Designing a nanobody against the rhodanese domain of dual specificity protein phosphatase 10

A protein surface that mixes charged side chains, nonpolar groups and backbone amides is already well served by water. A binder has to displace that water and repay the cost with a close fit in shape and chemistry. The rhodanese domain of human dual specificity protein phosphatase 10 poses this problem at a site built from strands, helices and loops. All structures and binding effects described here are inferred by computation rather than measured.

The target sequence is: PSQGPVIIDCRPFMEYNKSHIQGAVHINCADKISRRRLQQGKITVLDLISCREGKDSFKRIFSKEIIVYDENTNEPSRVMPSQPLHIVLESLKREGKEPLVLKGGLSSFKQNHENLCD

The starting nanobody is: QVQLQESGGGLVQPGGSLRLSCAASGFTINDYSMSWVRQAPGEGREWVSYIPPGIDFAYYADSVKGRFTIARDNVKNTLYLLMDSLKSDDTAVYYCARAGEPRTISIRPEDYTVWGQGTQVTVSS

A model of the two together, with the target as the first chain:
Amino acid sequence: PSQGPVIIDCRPFMEYNKSHIQGAVHINCADKISRRRLQQGKITVLDLISCREGKDSFKRIFSKEIIVYDENTNEPSRVMPSQPLHIVLESLKREGKEPLVLKGGLSSFKQNHENLCD
Amino acid sequence: QVQLQESGGGLVQPGGSLRLSCAASGFTINDYSMSWVRQAPGEGREWVSYIPPGIDFAYYADSVKGRFTIARDNVKNTLYLLMDSLKSDDTAVYYCARAGEPRTISIRPEDYTVWGQGTQVTVSS
């Protein structure tokens, strides 16, 4: 049986807690130290996943795609290198993953699929 | 020479089935978000279904859930819309559309920049 993609929410935990895409896994990228360590390869995206269920889902990725989003980014190439979305995407690419970005972030998703958000 | 060409439309009785095809050329359909959009006479466009790049997860409008299935055939580079249990309300021109950017999930109407010519589906008794 097929499994859906792993959806990663790069926003601050408070925003994730208010609303997020159903089933999305929160990544704990709030502080600069964690982001720098992720950039340097000292830790992985798995290390920053906030909850055990999210870690388990991430570990079960075989060849399925990973979807990453933030609040409202339309153009991932314009995101500052210090921002969580960019850092997470680059870290996943270094791990050999093929992440996809949700264009327009949660803001756009809610406009079209509010019933799929918690 | 990026092109989308729909086919498979026609006249069908209520309760009938059709399979629409969208042949793509000039790009690999698995790299892009793809959608089926319909427009009934005198009405605006309705997003019927879409499918993200490289993923079998699909979205369906409430009006067609359980009756329509979107599918991608990467060997033939063709997008399908399998339509079952057709109703008169399904009468429309059906368009295949591709998002402008590869390897992004595109859910907004303005993200779709490549369109086919459309194929007519008419459901009447």

Residues are numbered sequentially along each chain, without an antibody numbering scheme. Each design is made from the best one so far, called the reference, and compared with it. The first reference is the starting nanobody, which cannot be placed on the target with confidence.

Modelling I29L+T113A suggests unchanged binding to the target. The substitutions move a side-chain branch in CDR1 and trim a threonine in CDR3. No reliable pose emerges, and neither is kept.

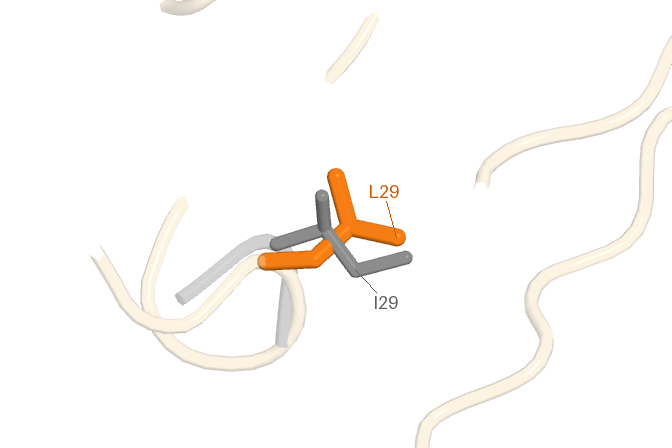
The binder's I29L is shown with the old side chain gray and the new one orange; target residues, blue in other close-ups, are too distant to be drawn. Each close-up shows one of several predicted models, with close polar atoms joined by dashes; only those that persist from model to model count as bonds in the text.

Binding is evaluated for I29L+R103G, which is predicted neither to help nor to hurt. Glycine removes a long, positive side chain from CDR3 and frees its backbone, but the binder's placement stays uncertain and the reference stands.

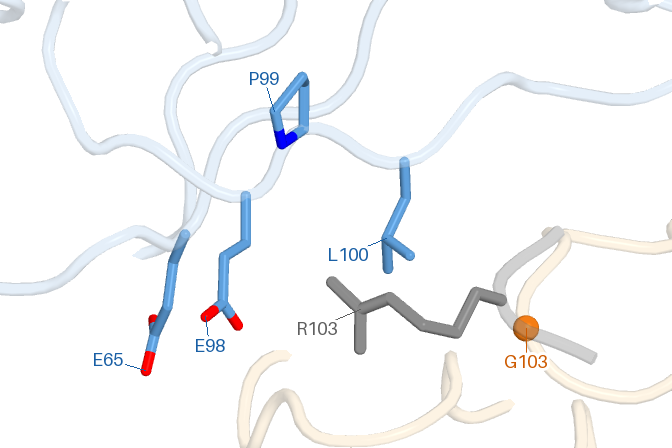
The binder's R103G is shown with target E65, E98, P99 and L100.

For R103G alone, predicted binding holds. The glycine just grazes target L100, apparently too slight a contact to matter, and the substitution is set aside.

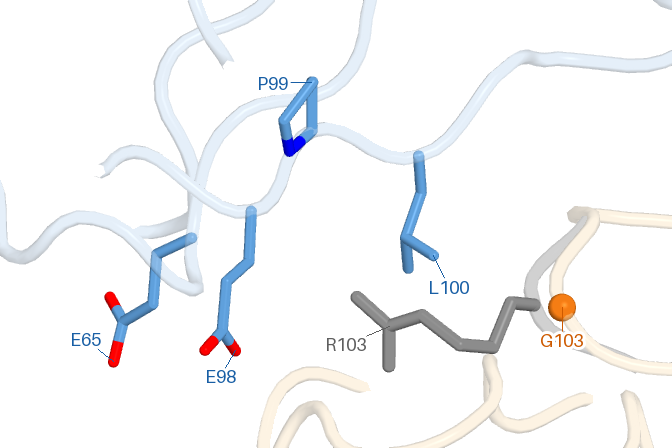
The single substitution R103G is shown near target E65, E98, P99 and L100.

The binder with R103G+T113D is predicted to underperform the reference. Since R103G alone is neutral, the new negative charge in CDR3 is the likely cause, at least in this combination. Without a dependable pose, no contact explains the loss.

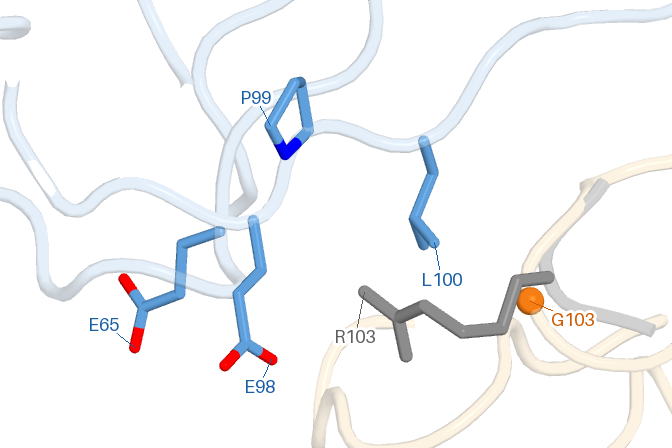
R103G, from the pair R103G+T113D, is shown with target E65, E98, P99 and L100.

The Y59S+R103N variant is expected to bind less avidly than the reference. Small polar groups replace an aromatic ring in CDR2 and a charge in CDR3. The pose is again unresolved, and the two effects cannot be separated.

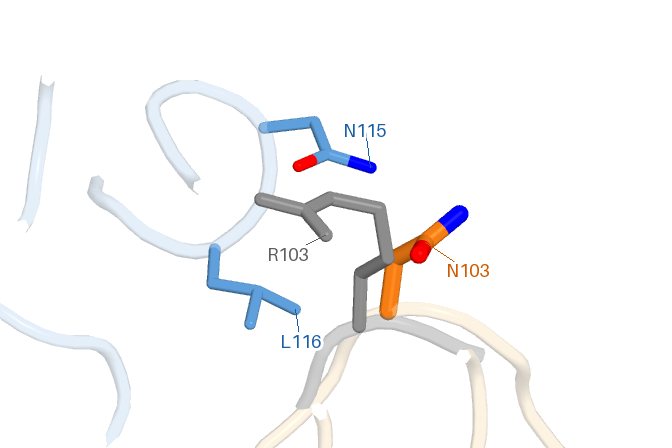
R103N is shown near target N115 and L116, with the old binder laid onto the new pose.

The P53M variant shows unchanged predicted binding. Exchanging a rigid proline in CDR2 for flexible, nonpolar methionine does not settle the binder on the target, so the starting sequence remains the reference.

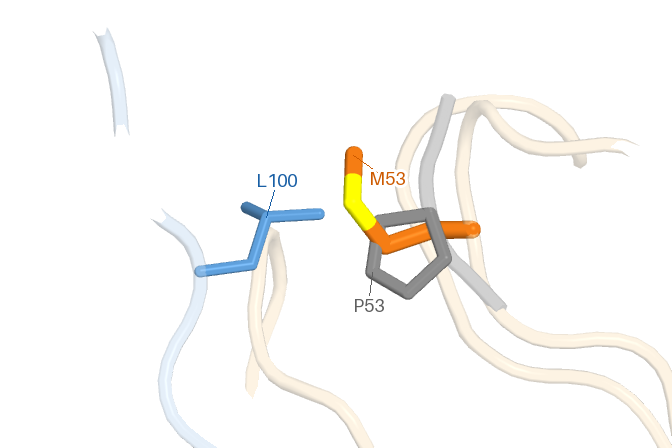
The binder's P53M is shown with target L100.

Modelling I55L+T104V suggests far better binding, and a defined pose appears. In CDR2, L55 rests against target L100, a natural pairing of two hydrocarbons. In CDR3, V104 lies against target K103, a residue with a long nonpolar stem beneath its charge. Valine resembles threonine in shape but has no hydroxyl to strip of water, which may make it easier to bury. Neither substitution can be credited alone, and both enter the new reference.

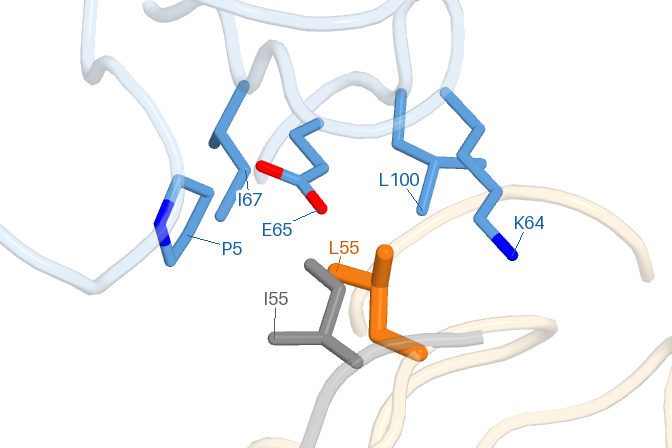
The binder's I55L is shown with target P5, K64, E65, I67 and L100.

Binding is evaluated for Y59T, which is predicted to hurt it severely. In the reference, Y59 of CDR2 packs against target H113; with threonine, the whole pose becomes uncertain. The short side chain probably cannot reach the histidine or replace the broad face of a ring. This agrees with the earlier loss for Y59S+R103N, and tyrosine stays.

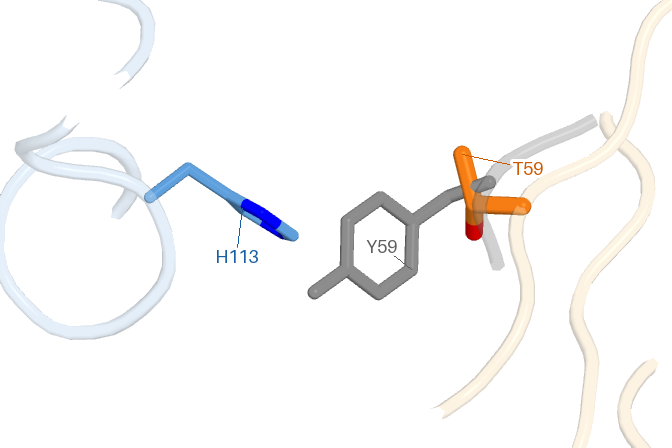
The binder's Y59T is shown with target H113.

For P53W+I105Y, predicted binding worsens greatly. In the reference, P53 of CDR2 only brushes target L100. I105 of CDR3 is much more engaged: its side chain meets target I67, L100 and L102, while its backbone hydrogen-bonds to the backbone of target V101 and K103, as neighbouring strands do. With both large rings present, no reliable pose remains. Tryptophan may crowd or reshape CDR2, or the tyrosine hydroxyl may be poorly suited to the nonpolar patch. Both are discarded.

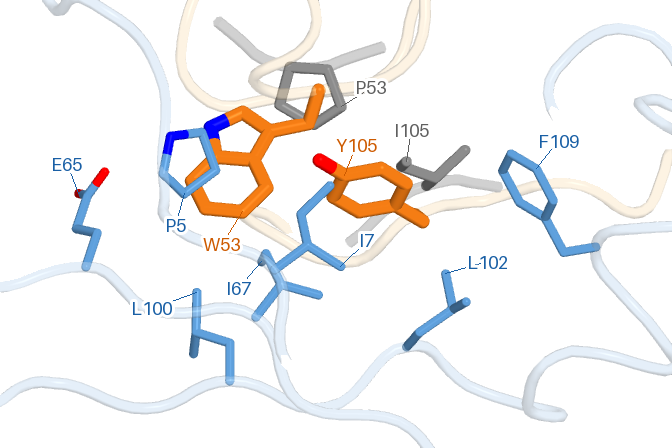
P53W+I105Y is shown with target residues including I67, L100, L102 and F109, with the old binder laid onto the new pose.

The binder with V104W is predicted to outbind the reference. Where valine touches only target K103, tryptophan spreads across target T73, N74, E75, P76, V79, V101 and K103. Its broad indole ring plausibly helps by covering surface that valine cannot reach. Nearby contacts grow too: binder E101 now meets target P76, and binder R103 hydrogen-bonds to the backbone of target E98 and pairs its own backbone with that of target V101. W104 is carried forward.

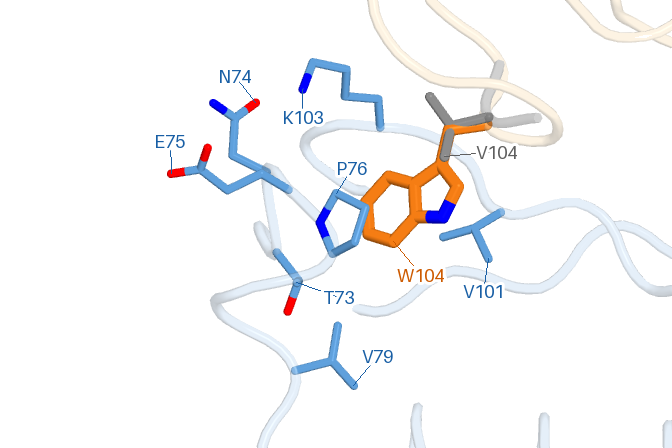
The binder's V104W is shown with target T73, N74, E75, P76, V79, V101 and K103.

The F57Y+E101Q variant is expected to bind about as well as the reference. In CDR2, tyrosine keeps phenylalanine's contacts with target G4 and P5 and adds hydrogen bonds to the backbone of target Q3 and G4. In CDR3, glutamine still touches target P76 and relieves a repulsion from target E75, but gives up a salt bridge to target K103. Binder P53 and R103 also lose their packing against target L100, and R103 its hydrogen bond to target E98. Gains and losses may cancel, and the pair is not kept.

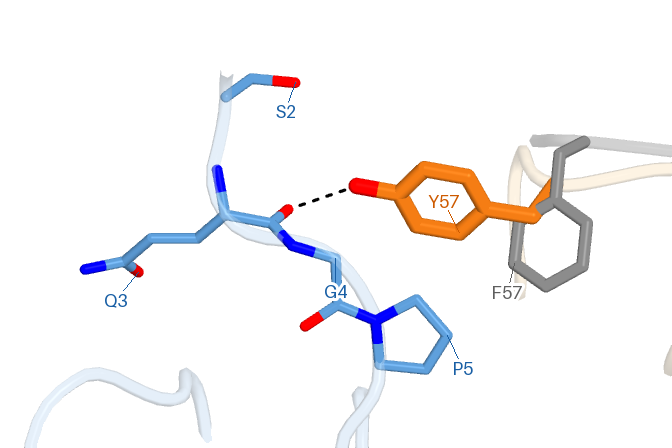
The binder's F57Y is shown with target S2, Q3, G4 and P5.

The F57A variant shows essentially unchanged predicted binding. Alanine gives up the ring's contacts with target G4 and P5 and makes no lasting ones of its own, while binder R103 gains packing against target E98. Together with the previous design, this suggests that contact with this end of the target chain contributes little. The reference retains F57.

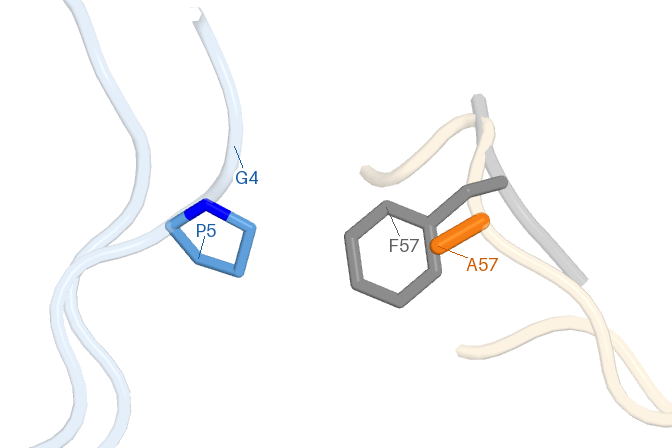
The binder's F57A is shown with target G4 and P5.

Modelling W104L+R108Y suggests far poorer binding. The pair removes two CDR3 features: the wide footprint of W104, and the arginine that hydrogen-bonds to target N74 and S108 and packs against the latter. The binder can no longer be placed reliably. Valine at position 104 supports a pose, so the missing indole may not be the whole explanation, but neither substitution is tested alone. The reference is unchanged.

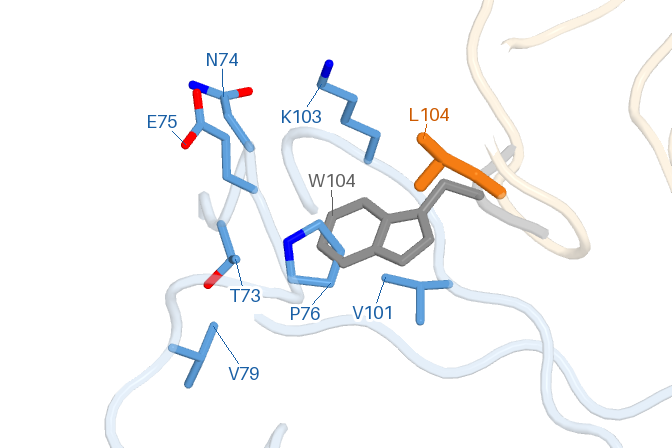
The binder's W104L is shown with target T73, N74, E75, P76, V79, V101 and K103.

Binding is evaluated for I105W+I107Y, which is predicted to help slightly. At CDR3 position 105, tryptophan preserves the backbone pairing and the contacts with target I67 and L102, while trading target L100 for F109. At position 107, isoleucine touches only target F109, whereas tyrosine lies against target L102, K103, S108, F109, N112 and H113. It also hydrogen-bonds to target S108 and to the backbone of target K103 and F109. A ring with a polar tip seems suited to this mixed surface, although the gain is small and belongs to the pair. Both are kept.

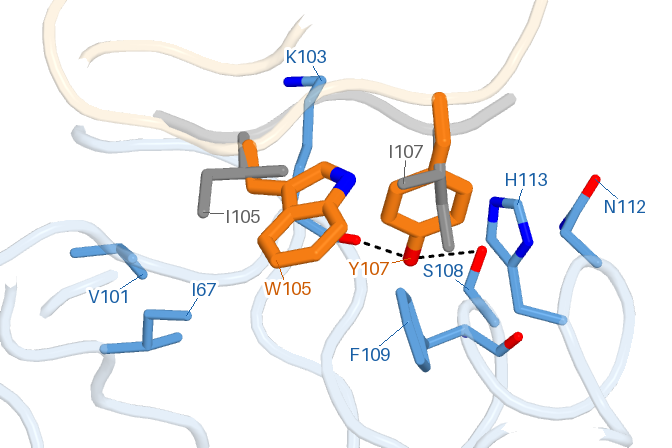
I105W+I107Y is shown with target I67, V101, K103, S108, F109, N112 and H113.

The best design overall carries I55L+T104W+I105W+I107Y relative to the start. It is predicted to bind far better than the starting nanobody, with moderate confidence in the modelled interface.

Its sequence is: QVQLQESGGGLVQPGGSLRLSCAASGFTINDYSMSWVRQAPGEGREWVSYIPPGLDFAYYADSVKGRFTIARDNVKNTLYLLMDSLKSDDTAVYYCARAGEPRWWSYRPEDYTVWGQGTQVTVSS

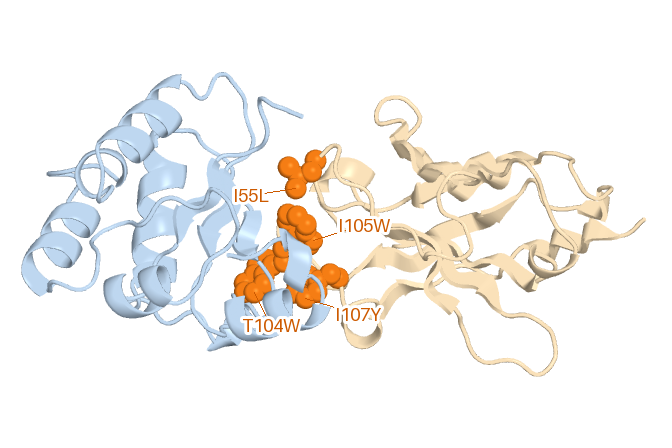
The whole final complex is shown with the target pale blue, the binder pale orange and the side chains that differ from the start as orange spheres.

The predictions favor a binder whose CDR3 pairs backbone to backbone with target V101 and K103, through binder positions 103 and 105. Around that pairing they favor large rings: tryptophan at 104 to span the surface around target P76, nonpolar isoleucine or tryptophan at 105 against target I67 and L102, and, together with W105, tyrosine at 107. Polar contacts complete the final model, with salt bridges from binder E101 to target K103 and from binder R103 to target E65, and hydrogen bonds from binder R108 to target N74 and S108.

In CDR2, the predictions favor leucine at 55 beside target L100 and tyrosine at 59 against target H113, while position 57 tolerates either a ring or alanine. They argue against a small polar residue at 59 and against the pairs P53W+I105Y, W104L+R108Y and, in the starting background, R103G+T113D. Added bulk is favored only at particular positions, apparently where the target offers a matching surface to cover.